# Editing a helical minibinder against a bacterial maturase

The target is a bacterial maturase, or possibly a single domain of one.

Target sequence: MVHSLQIKYYVPKNKINKLKSKLRKLLRKNWSIKMETRIKKINQLITGWVQYYKYANMKNHMEKIDSWVRRKLRAIKWKEWKTPKNRMKNLIKLGMDRKEAYIYSNTRKAYWRISKSWILNKTLTNQYWISQGFKSFSNYYNAVKIQS

The site is mostly helical. It combines many positively charged lysines and arginines with tyrosines, tryptophans and isoleucines. The binder has 71 residues, arranged as two helices joined by a loop.

Starting binder: EISEEEEEEELEELSRAFDEYMEYVFDKEFGNKLLSSKDFDEDNDEQYEAAEKFMDSLMKEGEKFIKKLIQ

Co-folded model of the target and the binder:
């Protein structure tokens, strides 16, 4: 039985940048659509793009893009909550301590504006986004590789 | 045991104390790093990963401080 030499295939940087450009349009904060619909559109892009590049070695790229997408989604969610009262209510509902939720929902300091995504990662977790229907580039990539 | 008015005043004091501490730590950790906040590009993966480590440290300090405030 003759074995052929396997060469690892990597996705070109410009294709990664083009994907991020398409995602940025879907993740813009000034687009007033339901989060459910936004996630469905993101999932369509995930399935099509990952299927096309499924034989590429891109695990780290998929994980980094997922982290970036979740960061954008957290910012969108924070904007959707709008008021301090609604932000506090939702943080508590997601399991945050009541006093802590008050502090974060009522701050307007620079540290919060820049670090918001890191703080919100404690409540709007990776598991939270899976529960909202986000397929994840990394998860789908792993699933497609196993099937092939 | 305490009134709603007293509880809200307590929460406002905790919020001010936390914000002051976090602004101080943030200026020390982020403003003094090699990567200036005005030059920061969140879409650059290397810059974001570096900032994420600093923010994680900052938020761990914040979590320690807020634990003291609410205990």
């Amino acid at each position: 039985m003759v074995h052929s030499l396997q060469i690892k295939y990597y996705v070109p940087k410009n294709k990664i940048n083009k994907l991020k450009s398409k995602l940025r349009k879907l993740l813009r904060k000034n687009w007033s659509i339901k989060m459910e619909t936004r996630i469905k559109k993101i999932n369509q892009l995930i399935t099509g793009w990952v299927q096309y590049y499924k034989y590429a070695n891109m695990k780290n790229h998929m994980e980094k893009i997922d982290s970036w997408v979740r960061r954008k989604l957290r910012a969108i969610k924070w904007k959707e909550w709008k008021t301090p009262k609604n932000r506090m209510k939702n943080l508590i509902k997601l399991g945050m301590d009541r006093k802590e939720a008050y502090i974060y929902s009522n701050t307007r300091k620079a540290y919060w504006r820049i670090s918001k995504s890191w703080i919100l990662n404690k409540t709007l977790t990776n598991q939270y986004w899976i529960s909202q229907g986000f397929k994840s580039f990394s998860n789908y990539y792993n699933a497609v590789k196993i099937q092939s | 045991e305490i009134s709603e008015e007293e509880e809200e005043e307590e929460l406002e004091e905790l919020s001010r104390a936390f914000d002051e501490y976090m602004e101080y730590v943030f200026d020390k950790e982020f403003g003094n790093k090699l990567l200036s906040s005005k030059d920061f590009d969140e879409d650059n993966d290397e810059q974001y990963e570096a900032a994420e480590k600093f923010m994680d440290s900052l938020m761990k300090e914040g979590e320690k401080f807020i634990k003291k405030l609410i205990q």

All structures and outcomes here come from a prediction model and have not been tested experimentally.

At the start, the binder's first helix lies along the target from R98 to I114. The loop reaches target W68, R71 and K72, and the second helix runs past target W118 and K122. Each design makes one edit to the reference, meaning the best binder so far, which is initially the starting sequence.

## Design 1: K38F

Replacing the binder's K38 with phenylalanine ranks worse. This loop lysine has no lasting contact with the target, yet the edited binder cannot be placed with confidence. There is no interface contact to blame, though a hydrophobic ring may be poorly suited to an exposed loop.

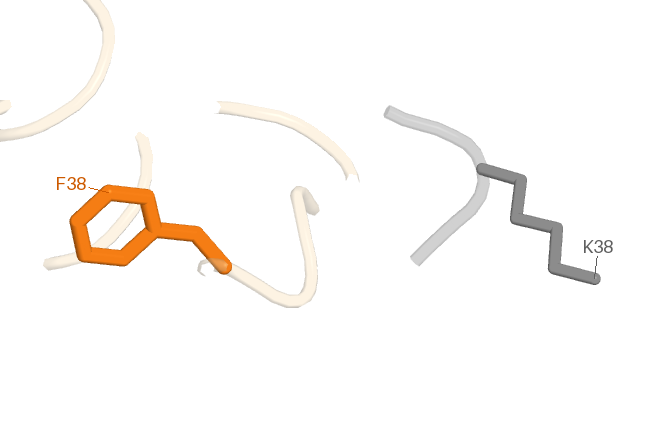
K38F overlaid on the reference pose, with the old side chain gray and the new one orange; target residues, blue in these close-ups, are too distant to appear. Only one of the repeated predictions is pictured each time, with dashes for its possible hydrogen bonds; the text goes by what most predictions agree on, which may be fewer bonds.

## Design 2: M55L

M55L leaves the ranking essentially unchanged, so methionine stays. In the second helix, M55 rests against target I114, S115 and W118. The shorter leucine keeps I114 and S115 but misses W118. Binder E52 also leaves that tryptophan, while binder E63 reaches it and binder Y48 gains a hydrogen bond to target S117. These shifts may roughly cancel.

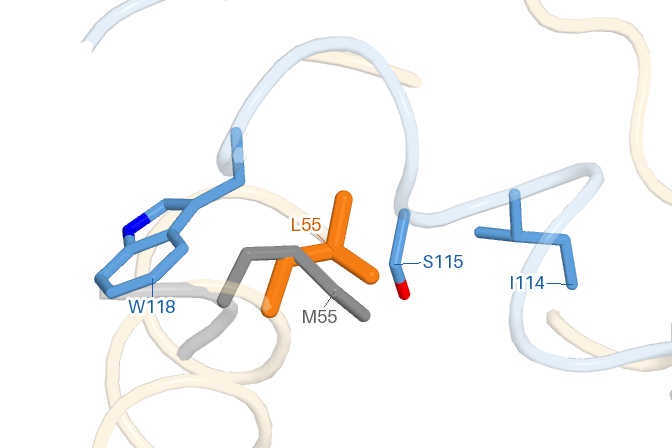
M55L beside target I114, S115 and W118.

## Design 3: M22Y

With M22Y, the design ranks far worse. The methionine, in the first helix, leans on target Y111, whereas the tyrosine version yields no reliable binding pose. A flexible methionine can mold itself around an aromatic ring, and a rigid, bulkier side chain probably struggles to fit the same space.

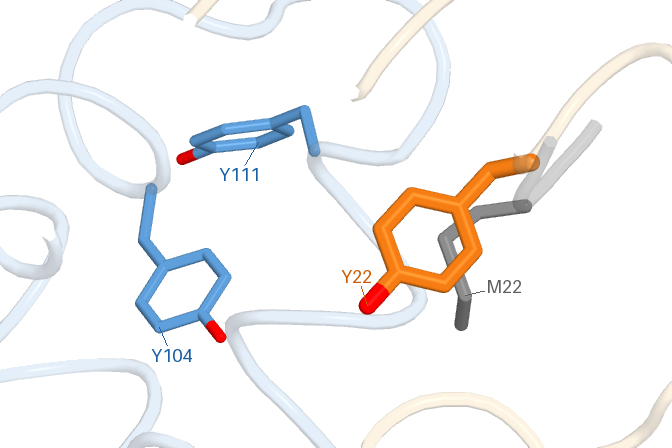
M22Y with target Y104 and Y111.

## Design 4: Y48I

Y48I ranks far better and becomes the reference. Position 48, early in the second helix, touches target R71 and W118 as either tyrosine or isoleucine. The gains appear elsewhere: binder E52 forms a hydrogen bond to W118, binder M59 meets target K122, and binder F26 meets target A110. A plausible reading is that the compact isoleucine preserves the local packing while letting both helices settle more closely.

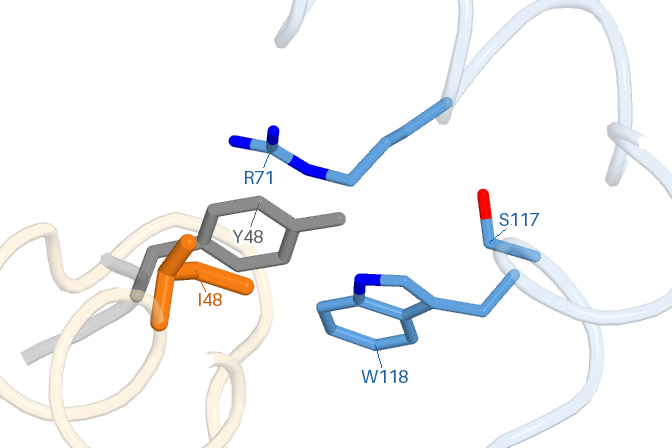
Y48I among target R71, S117 and W118.

## Design 5: D39S

Changing the loop's D39 to serine gives a far worse ranking. Neither side chain holds a consistent contact with the target. Binder E23 and F26 both lose their packing against target A110, although binder D19 and D43 pick up packing on target T107 and W68, respectively. The aspartate might shape the loop or complement the site's positive charge, but the contacts do not settle the cause.

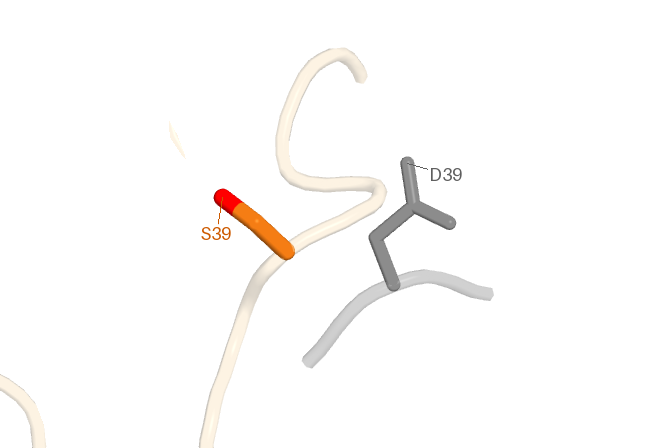
D39S with the old binder overlaid on the new pose and no target residue near enough to draw.

## Design 6: K38F

K38F, now on the binder carrying I48, ranks far worse. Again the lysine has no persistent target partner, and again the phenylalanine version has no dependable pose. Seeing this on both backgrounds suggests that the loop matters even where it does not touch the target.

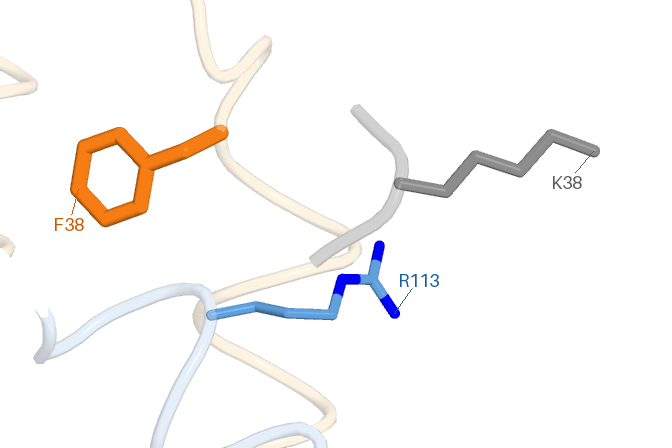
K38F overlaid on the reference pose, near target R113.

## Design 7: I66L

The I66L design ranks better and takes over as the reference, with I48 retained. Late in the second helix, isoleucine and leucine both lie against target E100, and the only gain is packing between binder D19 and target Y111. Leucine generally suits a helix better than isoleucine, which branches close to the backbone, so the benefit may come from a steadier helix or a subtly different fit.

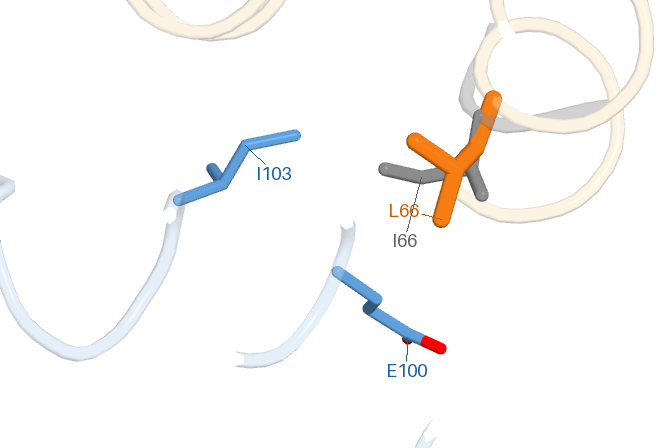
I66L next to target E100 and I103.

## Design 8: D19L

Leucine in place of D19 ranks far worse. From the first helix, the aspartate hydrogen-bonds to target T107 and Y111 and nestles against target K109 and Y111. With leucine, the model finds no convincing placement. The new side chain is similar in size but cannot accept hydrogen bonds, which likely leaves the target's hydroxyl groups without their partner.

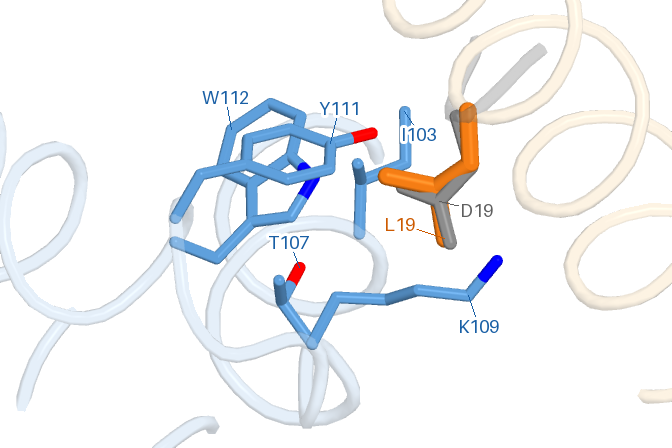
D19L surrounded by target I103, T107, K109, Y111 and W112.

## Design 9: L34V

L34V makes no real difference to the ranking and is not carried forward. Neither residue at this loop position stays in touch with the target, and a smaller hydrophobic side chain appears tolerable. Binder D19 loses its packing on target Y111, a hint that this contact alone does not account for the gain from I66L.

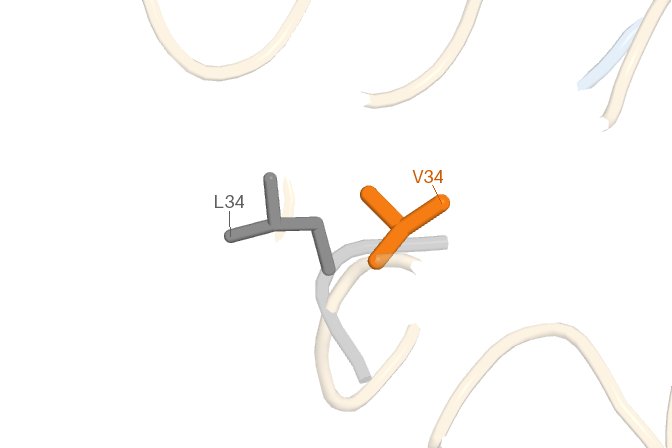
L34V, with no target residue close enough to show.

## Design 10: I48Y

Restoring tyrosine with I48Y ranks worse. Isoleucine touches target R71 and W118, but tyrosine now reaches only R71. Binder E52 loses both its hydrogen bond and its packing with W118, and binder E23 loses packing on target Y111, while binder M59 gains target Y104. The reversal supports the idea that a compact residue at 48 helps its neighbors engage W118.

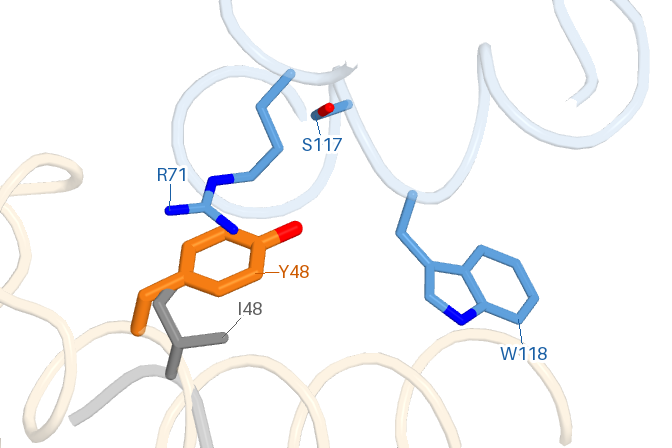
I48Y alongside target R71, S117 and W118.

## Design 11: E23K

The charge reversal E23K ranks far worse. This first-helix glutamate lies against target K109, A110 and Y111 and hydrogen-bonds to the backbone of A110 and Y111. The lysine version gives no trustworthy pose. A carboxylate can accept hydrogen bonds from backbone NH groups, whereas lysine's amino group cannot, and its positive charge is probably unwelcome beside K109.

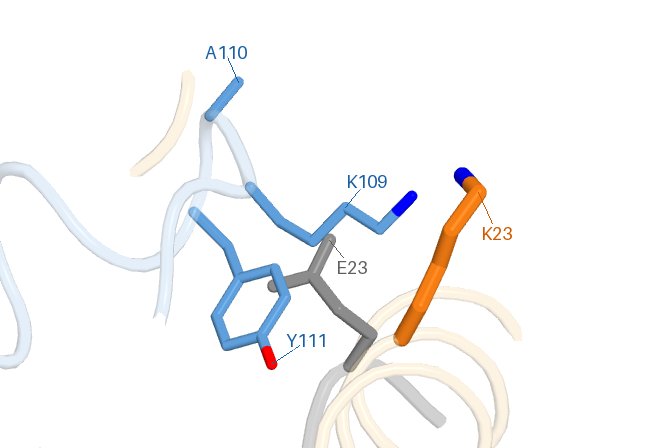
E23K facing target K109, A110 and Y111.

## Design 12: L14M

L14M ranks about level with the reference, which keeps its leucine. In the first helix, L14 contacts target K99 and I103, while methionine retains only K99. Binder D19 loses packing on target Y111, and binder D43 gains a salt bridge to target R24. The position seems to tolerate another hydrophobic residue of similar size.

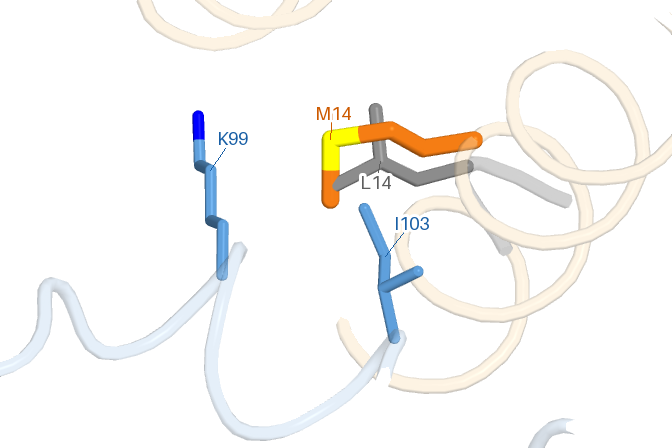
L14M near target K99 and I103.

## Design 13: L66N

Asparagine at position 66, L66N, ranks far worse. Leucine's contact with target E100 disappears, binder E8 lets go of target Y102, and binder E23 loses packing on target A110. New contacts, including a hydrogen bond from binder D56 to target W118, do not compensate. Asparagine is polar and a poor helix former, so it may forfeit both the packing shared by isoleucine and leucine and the helical stability that leucine offers.

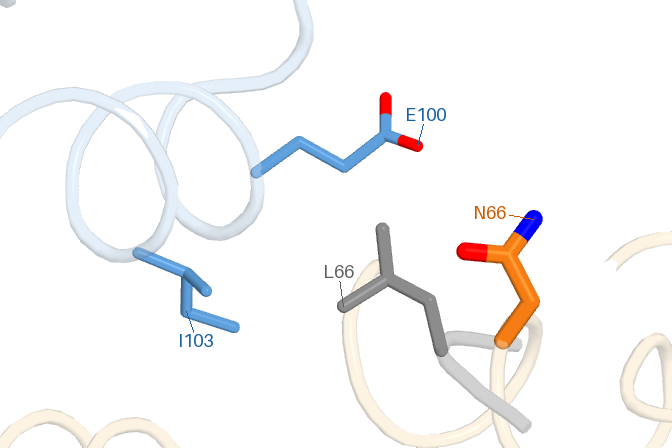
L66N by target E100 and I103.

## Design 14: F18R

F18R ranks far worse. The phenylalanine projects from the first helix into a patch formed by target I103, Y104 and Y111, and the arginine version cannot be confidently positioned. Burying a charge among these largely nonpolar side chains is likely costly, especially on an already positive target.

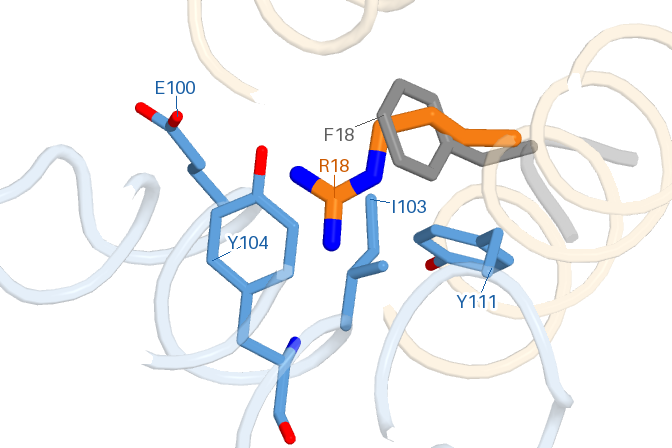
F18R overlaid on the reference pose, with target E100, I103, Y104 and Y111.

## Design 15: L58N

The ranking is worse with L58N. This second-helix leucine only grazes target S115, and asparagine makes no regular contact. Binder E10 and E52 gain salt bridges to target K99 and R71, respectively, but the first helix loses packing on target Y102, I103 and Y111. Those distant losses suggest that L58 helps hold the binder's own helices in position.

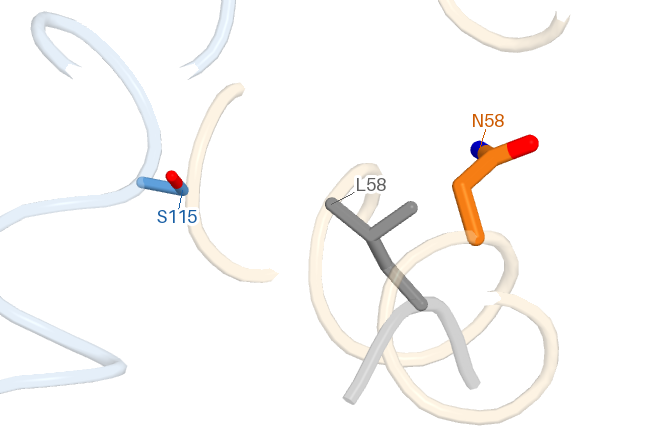
L58N close to target S115.

## Design 16: E8L

E8L ranks far worse. Near the start of the first helix, glutamate both touches target Y102 and hydrogen-bonds to it, while leucine keeps only the packing. Farther away, binder I48 leaves target W118, binder D19 loses packing on target Y111, and binder E49 loses its salt bridge to target K64, though binder E52 gains one to target R71. The hydrogen bond may help align the whole binder.

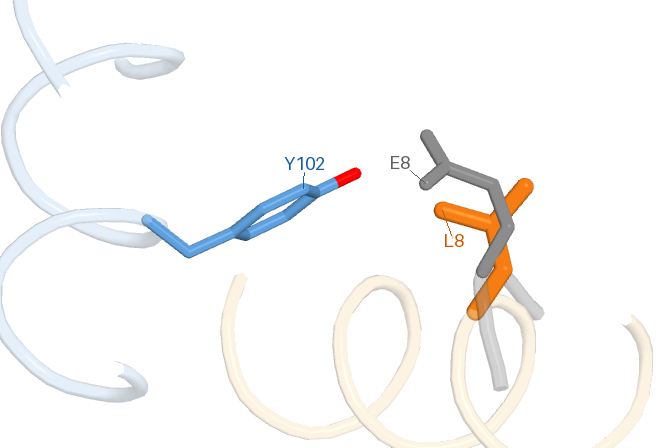
E8L against target Y102.

## The resulting binder: Y48I+I66L

The best design carries Y48I+I66L. It ranks far better than the start and has a confidently predicted interface.

Final sequence: EISEEEEEEELEELSRAFDEYMEYVFDKEFGNKLLSSKDFDEDNDEQIEAAEKFMDSLMKEGEKFLKKLIQ

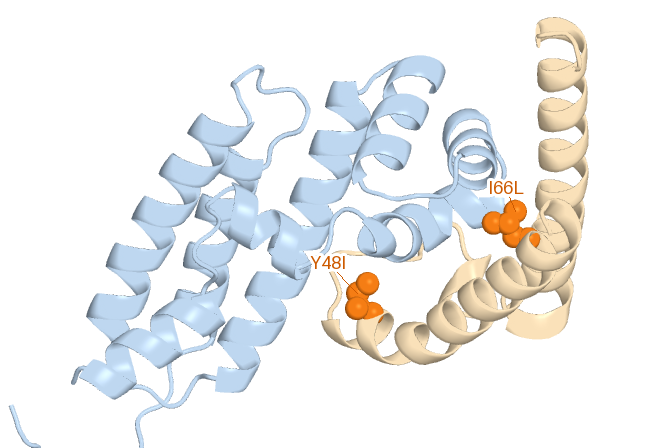
The complete complex, with the target pale blue, the binder pale orange and the side chains that differ from the start as orange spheres.

## What this target wants from a binder

On the binder's first helix, the predictions favor a hydrophobic center with polar anchors. Aromatic F18 meets target I103, Y104 and Y111, with flexible M22 and aromatic F26 also against Y111. Acidic E8, D19 and E23 supply hydrogen bonds to target Y102, to T107 and Y111, and to the A110 and Y111 backbone, respectively.

On the second helix, they favor compact isoleucine at 48, with binder E52 engaging target W118, and leucine at 58 and 66. Leucine and methionine rank alike at binder positions 14 and 55. Binder E7, D43, D45, E49 and E63 form salt bridges with the site's positive residues, although no edit tests them.

The predictions argue against tyrosine at binder positions 22 and 48, positive charge at 18 and 23, leucine at 8 and 19, and asparagine at 58 and 66. They also favor keeping K38 and D39 in the binder's loop, even though neither has a steady partner on the target.